Researcher: What surface does the binder cover on this target, a DUF2505 family protein from an Acidimicrobiales bacterium?

Modeller: Two short helical stretches and their adjoining loops, where valines lie among lysines and arginines. All structures and verdicts on binding here come from computation, not experiment.

Researcher: The target sequence is: MRFELTSQLALPPDEVVACYTDPDFYARLDGLPNVGEPRVLDRTERGDTVTMRVHYRFTRVLSAGVAKVVDPAKISWVEETEWDRTTCSARSILLPDNYADRFSASAQRLHTAADGGTLRRISGEVRVRFPVVGGKVERAVVEGLEEYLRAEAERVTA

The starting design, an 83-residue minibinder, is: GAEELIELVERLVYEYDADLDDVFFFFMFGDEEKLAKYIGRERVEELRRFEDALDGEEFMRFMRMLLRFMERYEEEQRRRRRQ

Backbone model:
């Protein structure tokens, strides 16, 4: 399923990038819905490009029925994001710890100066190839991700 | 079994005009409160008992039937709105 989300951020685009490429920023993402426990694994800088690898866990409660099929404690991934400081843009892929044959996601982030801050446009795709296949499962995942990303946007501050 | 659970769900959706997203979120996330406002706690407990009797394979089969029902039901509602 493809998705697109627009958010207004408080900081200008170059400061947004500085925020996401600062390992200490991720400590501010506590208490957000559906996705949590961020842990920065690596920061690699090459010229105007900074690659961040951040580990996350799925934190939403699953039903007893789903828990018979999927272990919630195994739903975790590394987000690998390549930040371009010259364009203030980024590309991300999700690298699942488990169920990698079942789940894939990627996104792009575009940052445009607006209203003293940034208009952030995220566009991406989520694919779920689990035995219960259908647009409803992918839609539920995207809606949870959008909820997380809207709440995360408010943490991008000085 | 899975057949009994899907038949019960279908009856409850038609009888109570329950929101399909609330039904789906009950079976995905265990969200009882939203569904209970449509069908009552007694019916929610009944659904849970049928679900608990399923093993993982039976639950997956039920979920496939649920998604097929939801698609059929939404198509029926679209046709009625065009009339």
């Amino acid at each position: 399923m493809r998705f697109e989300l627009t958010s207004q951020l408080a900081l200008p685009p170059d400061e947004v990038v500085a925020c996401y490429t600062d390992p200490d920023f991720y400590a501010r993402l506590d208490g957000l819905p559906n996705v949590g426990e961020p842990r920065v694994l690596d920061r690699t800088e090459r010229g105007d490009t900074v690659t961040m690898r951040v580990h996350y866990r799925f934190t939403r409660v699953l039903s007893a029925g789903v828990a018979k099929v999927v272990d919630p404690a195994k739903i975790s991934w590394v987000e690998e994001t390549e930040w371009d400081r010259t364009t203030c843009s980024a590309r991300s892929i999700l690298l699942p710890d488990n169920y990698a044959d079942r789940f894939s996601a990627s996104a792009q982030r575009l940052h445009t100066a607006a209203d003293g801050g940034t208009l952030r446009r995220i566009s991406g795709e989520v694919r779920v190839r689990f035995p219960v296949v259908g647009g409803k499962v992918e839609r539920a995942v995207v809606e949870g991700l959008e909820e997380y990303l809207r709440a995360e946007a408010e943490r991008v501050t000085a | 079994g899975a057949e009994e659970l899907i038949e019960l769900v279908e009856r409850l959706v038609y009888e109570y005009d329950a929101d399909l997203d609330d039904v789906f979120f009950f079976f995905m996330f265990g969200d009882e409160e939203k569904l209970a406002k449509y069908i009552g706690r007694e019916r929610v407990e009944e659904l849970r008992r049928f679900e608990d009797a399923l093993d993982g394979e039976e639950f997956m089969r039920f979920m496939r039937m649920l998604l097929r029902f939801m698609e059929r039901y939404e198509e029926e509602q679209r046709r009625r709105r065009r009339q």

Each mutant is compared with the current lead, initially this design. What about binder Asp55 to Gln, at a loop position that grazes target Lys68?

Modeller: It ranks lower. The model cannot place the mutant with confidence, and so faint an original contact does not explain why.

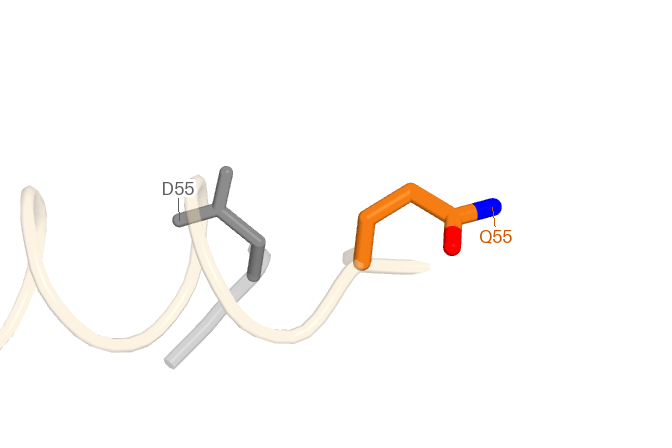
Binder Asp55 to Gln, with no target residue near enough to draw; close-ups show old side chains in gray, new ones in orange and target residues in blue. Throughout, dashed lines are the polar contacts of just the one model drawn; the discussion ignores those that don't recur across predictions.

Researcher: Take Asp21 to Pro with Phe24 to Asp, in binder helix 2. Asp21 forms salt bridges with target Lys136 and Arg139, while Phe24 rests against Lys136 and Val137.

Modeller: The pair is far inferior by the score, and no reliable pose emerges. Proline removes a charge and can disturb a helix, while aspartate puts a charge beside a valine. Either could be responsible.

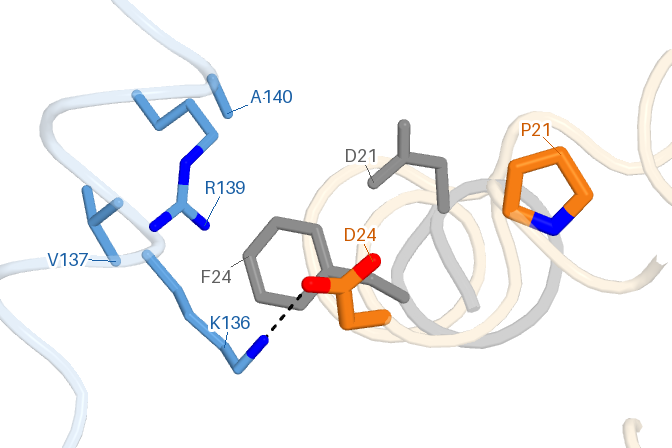
Asp21 to Pro and Phe24 to Asp, with target Lys136, Val137, Arg139 and Ala140.

Researcher: And Leu67 to Phe with Glu74 to Leu, in helix 5? Leu67 lies against target Val132, Val133 and Lys136, and Glu74 pairs with that lysine.

Modeller: That is predicted to be deleterious. Phe67 keeps only Val133, Leu74 has no lasting contact, and binder Glu51 loses target Gly65. The missing salt bridge or the bulkier ring may outweigh small packing gains elsewhere.

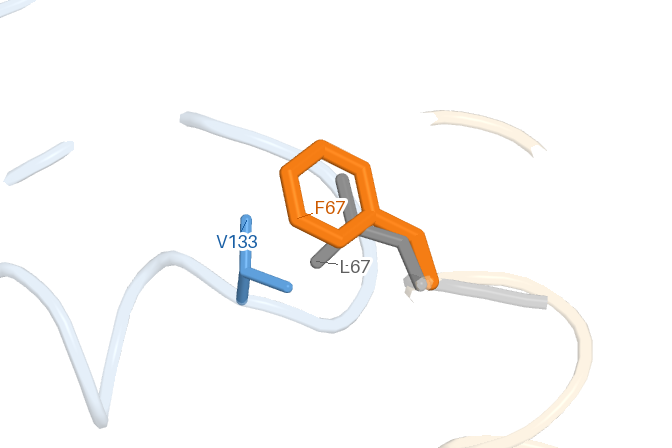
Leu67 to Phe beside target Val133, with the old binder overlaid on the new pose.

Researcher: What of Phe29 to Leu with Met60 to Tyr? Phe29 covers target Arg60 and Leu62, and binder Met60 meets target Val69.

Modeller: By the model, this mutant is less likely to bind. Leu29 reaches only Arg60, and Tyr60 merely brushes Val69. Both sites lose packing, which probably accounts for the drop.

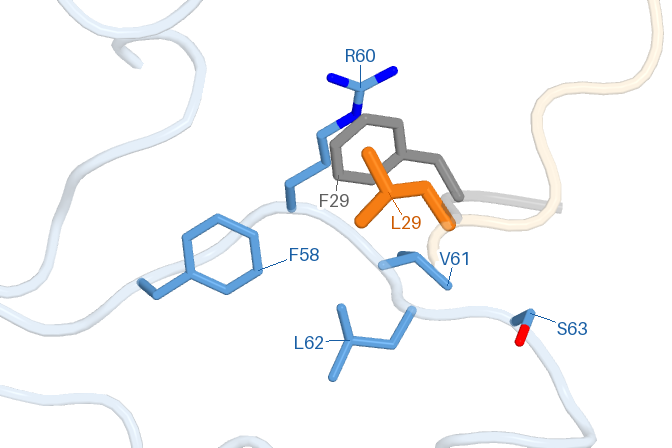
Phe29 to Leu, with the target loop around Arg60 and Leu62.

Researcher: Consider Phe26 to Lys with Glu51 to Leu. Phe26 skims target Ser63. Glu51, in helix 4, sits against Gly65 and hydrogen-bonds to its backbone, while its own backbone bonds to target Lys68.

Modeller: It ranks far lower, with no trustworthy placement. Leucine cannot make the side-chain hydrogen bond, though replacing Phe26 with a charge might also unsettle the binder's fold.

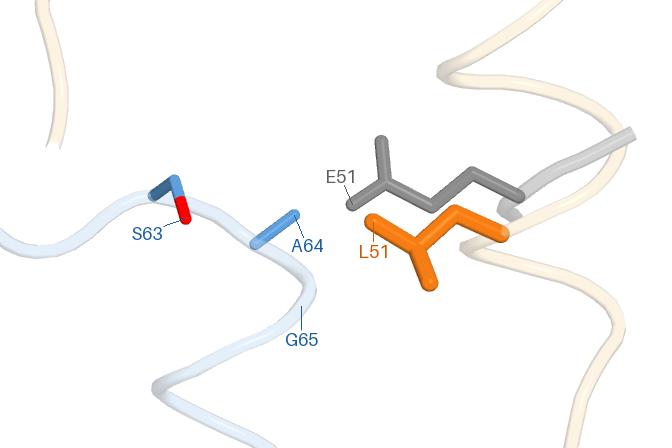
Glu51 to Leu, with target Ser63, Ala64 and Gly65.

Researcher: How about Asp55 to Thr with Arg64 to Glu? Asp55 grazes target Lys68, and Arg64, in helix 5, lightly touches Pro131 and Val132.

Modeller: This one is superior by the score and becomes the current lead. Thr55 remains peripheral, while Glu64 settles against target Val132. That closer fit may help, but neither swap is isolated.

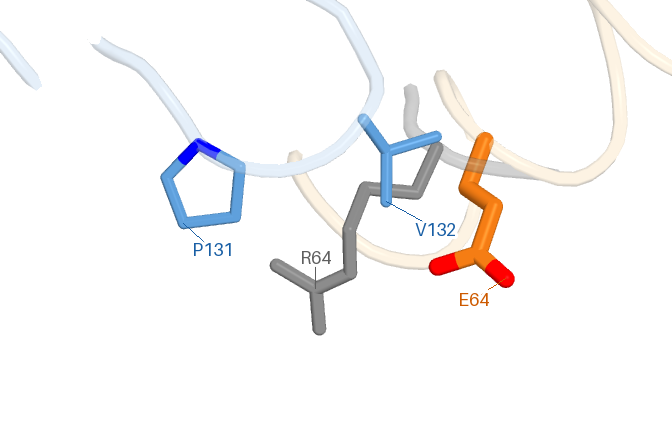
Arg64 to Glu, with target Pro131 and Val132.

Researcher: And Gly56 to Trp, in helix 5, where the glycine just reaches target Lys68 and Val69?

Modeller: The swap is predicted to be strongly deleterious. Its pose is uncertain, but a large ring probably crowds a spot where the chains approach closely.

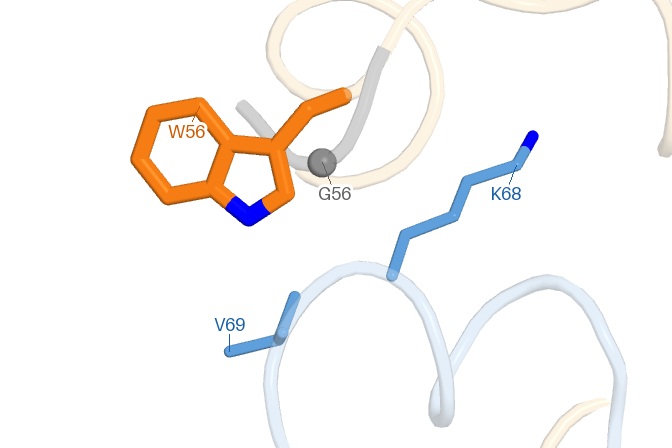
Gly56 to Trp, with target Lys68 and Val69.

Researcher: What about Met28 to Asp with Met63 to Val? Met28 shares a backbone-to-backbone hydrogen bond with target Ser63, and binder Met63 has no persistent target contact.

Modeller: The model finds it much less likely to bind and offers no dependable pose. Aspartate may be unwelcome near the target's valines, and a branched valine may suit the binder's helix poorly.

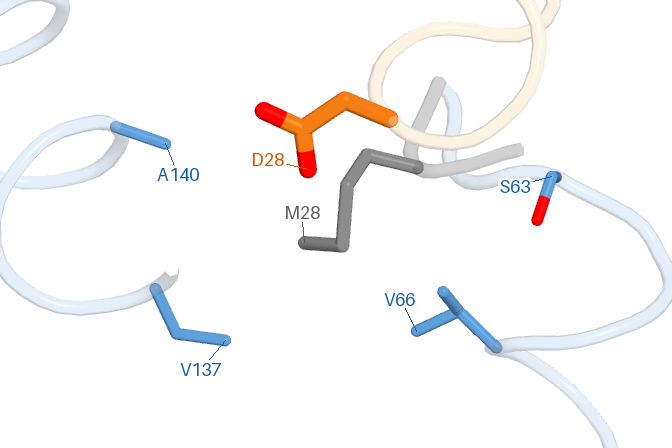
Met28 to Asp overlaid on the earlier design's pose, with target Ser63, Val66, Val137 and Ala140.

Researcher: Then Met63 to Ala alone, at that same position without a steady contact?

Modeller: It ranks lower. Ala63 makes no steady contact either, but despite gains elsewhere, binder Met60, Glu64 and Leu67 lose target Phe130, Val132 and Lys136, respectively. Methionine may help position helix 5.

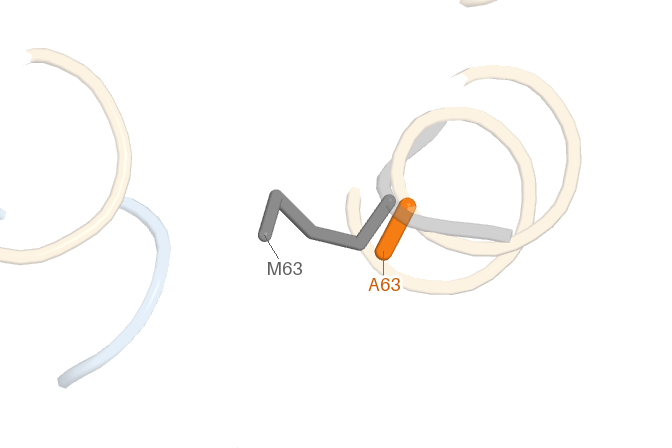
Met63 to Ala, with the old binder overlaid on the new pose and no target residue near enough to draw.

Researcher: Take Asp52 to Glu with Leu67 to Gly. Asp52's backbone bonds to target Lys68, and Leu67 leans on Val133 and Lys136.

Modeller: The pair is predicted to be beneficial, and both swaps enter the current lead. Glu52 keeps the backbone bond, Gly67 only skims the target, and binder Glu51 gains a hydrogen bond to target Ser63. Less bulk might let the binder seat differently, though either swap could be the cause.

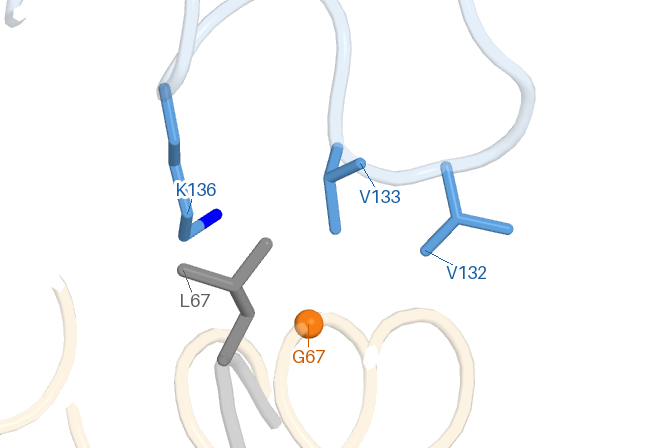
Leu67 to Gly, with target Val132, Val133 and Lys136.

Researcher: And Glu52 to Ala with Ala53 to Ile? Glu52 has that backbone bond to target Lys68, which Ala53 only brushes.

Modeller: The result is predicted to be neutral, so the current lead stands. Both contacts persist, as seems reasonable for a backbone bond and a glancing touch. Glu51 loses its bond to target Ser63 at no evident cost.

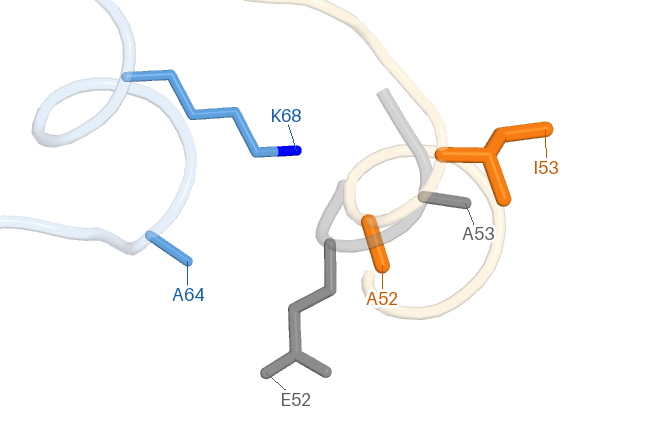
Glu52 to Ala and Ala53 to Ile, with target Ala64 and Lys68.

Researcher: What of Phe27 to Met with Phe29 to Ser? Phe27's backbone bonds to target Ser63, and Phe29 now spans Arg60, Leu62 and Ala140.

Modeller: That mutant is inferior by the score. Met27 preserves the bond, but Ser29 only grazes the target loop, and binder Phe25 loses target Ala140. Lost nonpolar coverage is the likely reason.

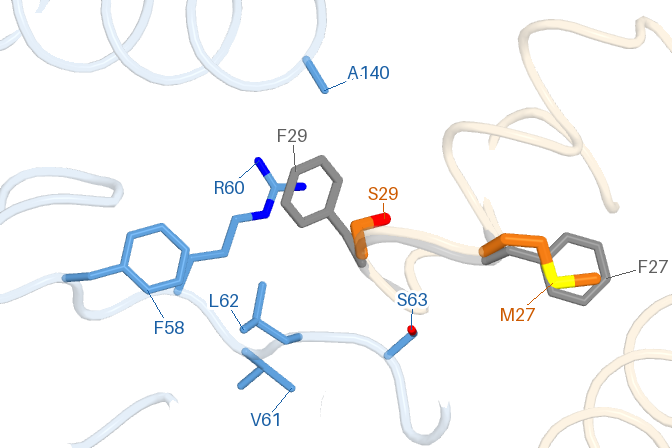
Phe27 to Met and Phe29 to Ser, with target Arg60, Leu62, Ser63 and Ala140.

Researcher: Consider Met63 to Gln with Glu64 to Thr. Met63 now brushes target Val133, and Glu64 rests on Val132.

Modeller: It ranks much lower. Gln63 still brushes Val133, but Thr64 loses steady contact, even as binder Asp21 gains a salt bridge to target Lys136. Threonine may be too short, and glutamine too polar to support the helix as methionine might.

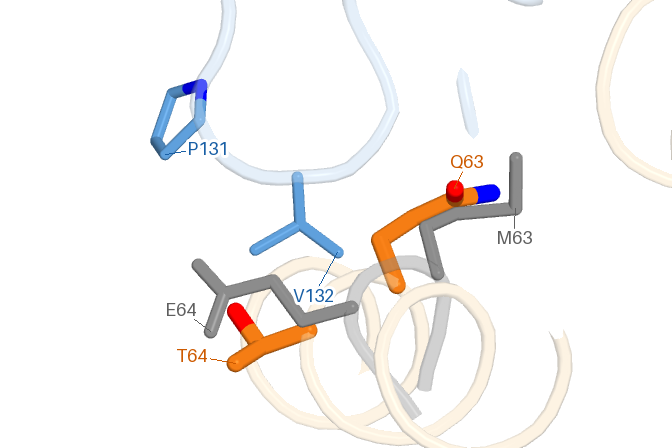
Met63 to Gln and Glu64 to Thr, with target Pro131 and Val132.

Researcher: How about Phe25 to Tyr, in helix 2, where the ring lies against target Ala140 and Glu143?

Modeller: It is more likely to bind, by the model, and becomes the current lead. Tyr25 stays against Ala140 and hydrogen-bonds to Glu143. The added hydroxyl seems well suited to this boundary between nonpolar and charged surface.

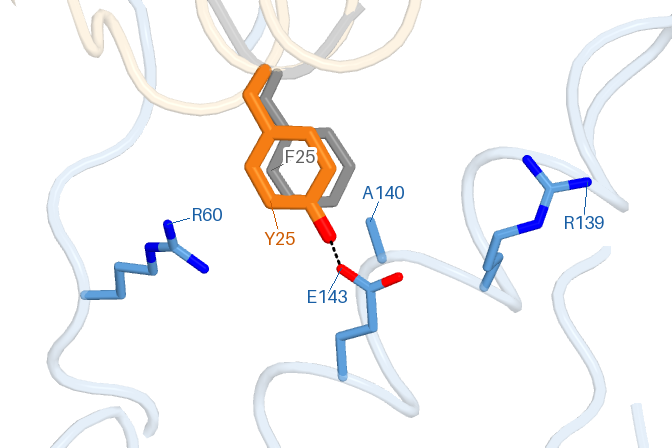
Phe25 to Tyr, with target Arg60, Arg139, Ala140 and Glu143.

Researcher: And Met28 to Tyr with Arg68 to Gln? Met28 bonds to target Ser63 through its backbone and contacts Val137, while binder Arg68 lies along target Val132.

Modeller: By the score it is far inferior. Tyr28 keeps its contacts and adds target Val66, Phe130 and Val133, while Gln68 lets go of Val132. The ring may crowd the site, or the arginine may be missed; extra contacts do not guarantee a better fit.

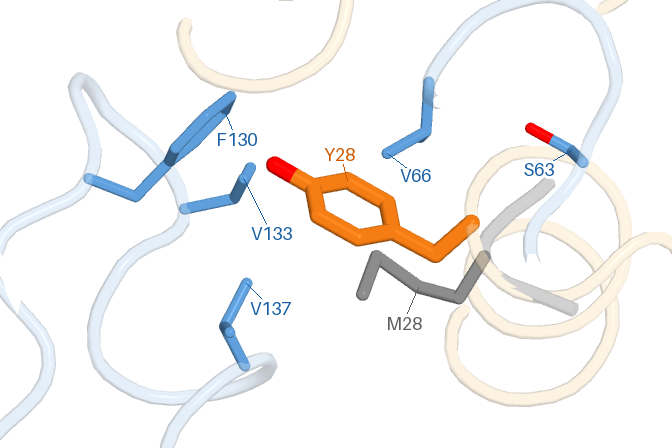
Met28 to Tyr, with target Ser63, Val66, Phe130, Val133 and Val137.

Researcher: What about Gly56 to Trp with Arg68 to Tyr? Gly56 skims target Lys68 and Val69, and binder Arg68 contacts target Val132.

Modeller: This is predicted to be highly deleterious. Trp56 presses against target Lys68, and Tyr68 retains Val132. These contacts do not explain the drop, but the tryptophan's earlier result alone makes it the likelier cause.

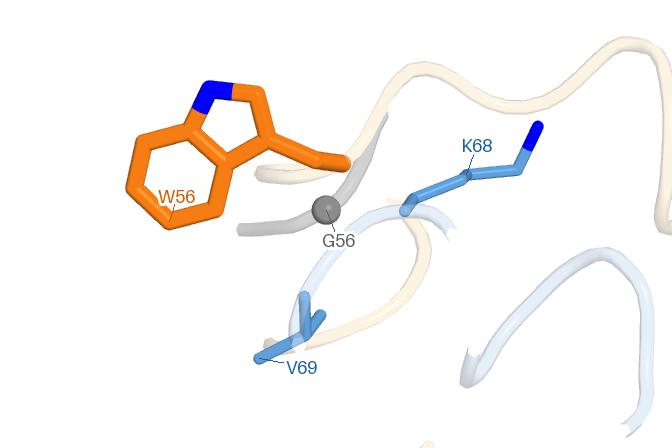
Gly56 to Trp, with target Lys68 and Val69.

Researcher: And Tyr25 to Asp with Glu64 to Arg? Tyr25 covers target Ala140 and bonds to Glu143, and Glu64 rests on Val132.

Modeller: The mutant ranks lower. Asp25 has no stable contact, Arg64 only grazes target Val132, and binder Arg68 loses that valine. Aspartate lacks the ring and may repel Glu143, though both swaps could contribute.

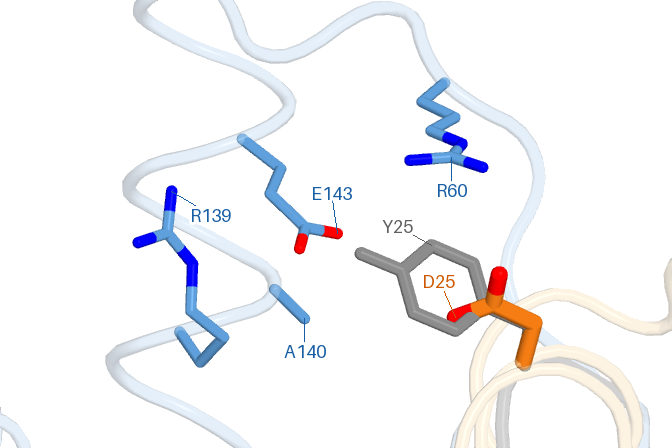
Tyr25 to Asp, with target Arg60, Arg139, Ala140 and Glu143.

Researcher: Which design is best overall?

Modeller: The one carrying Phe25 to Tyr, Asp52 to Glu, Asp55 to Thr, Arg64 to Glu and Leu67 to Gly. It ranks far higher than the start, with a confidently predicted interface. Its sequence is: GAEELIELVERLVYEYDADLDDVFYFFMFGDEEKLAKYIGRERVEELRRFEEALTGEEFMRFMEMLGRFMERYEEEQRRRRRQ

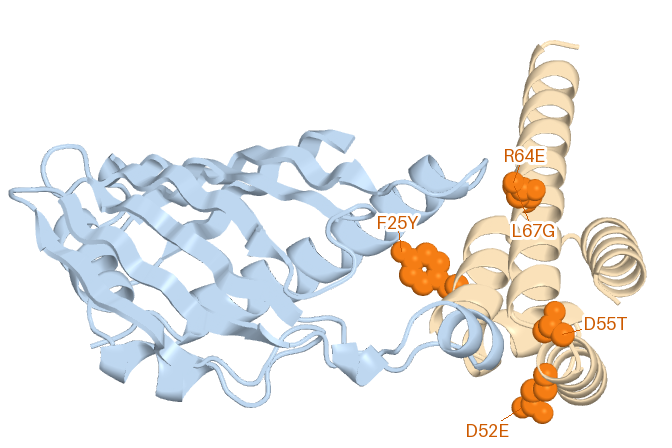
The final complex, with the target pale blue, the binder pale orange and side chains that differ from the start as orange spheres.

Researcher: What does this target want from a binder?

Modeller: The predictions favor nonpolar coverage edged with hydrogen bonds. In binder helix 2, that means Phe24 against target Lys136 and Val137, Met28 against Val137, Phe29 over Arg60, Leu62 and Ala140, and Tyr25 bonding to Glu143. Backbone bonds link binder positions 27 and 28 to target Ser63, and positions 52 and 54 to target Lys68, while binder Glu51 supplies a polar side chain at target Gly65.

In helix 5, they favor hydrophobic Phe59 over target Gly65 and Val66, Met60 at Val69 and Phe130, and Met70 at Lys136. The long binder side chains Glu64 and Arg68 meet target Val132, Met63 is worth keeping, and position 67 can be small.

They argue against tryptophan at binder position 56 and alanine at 63. From paired swaps, and so less certainly, they also discourage aspartate at 24, 25 or 28, tyrosine at 28, leucine at 51 and smaller side chains at 29.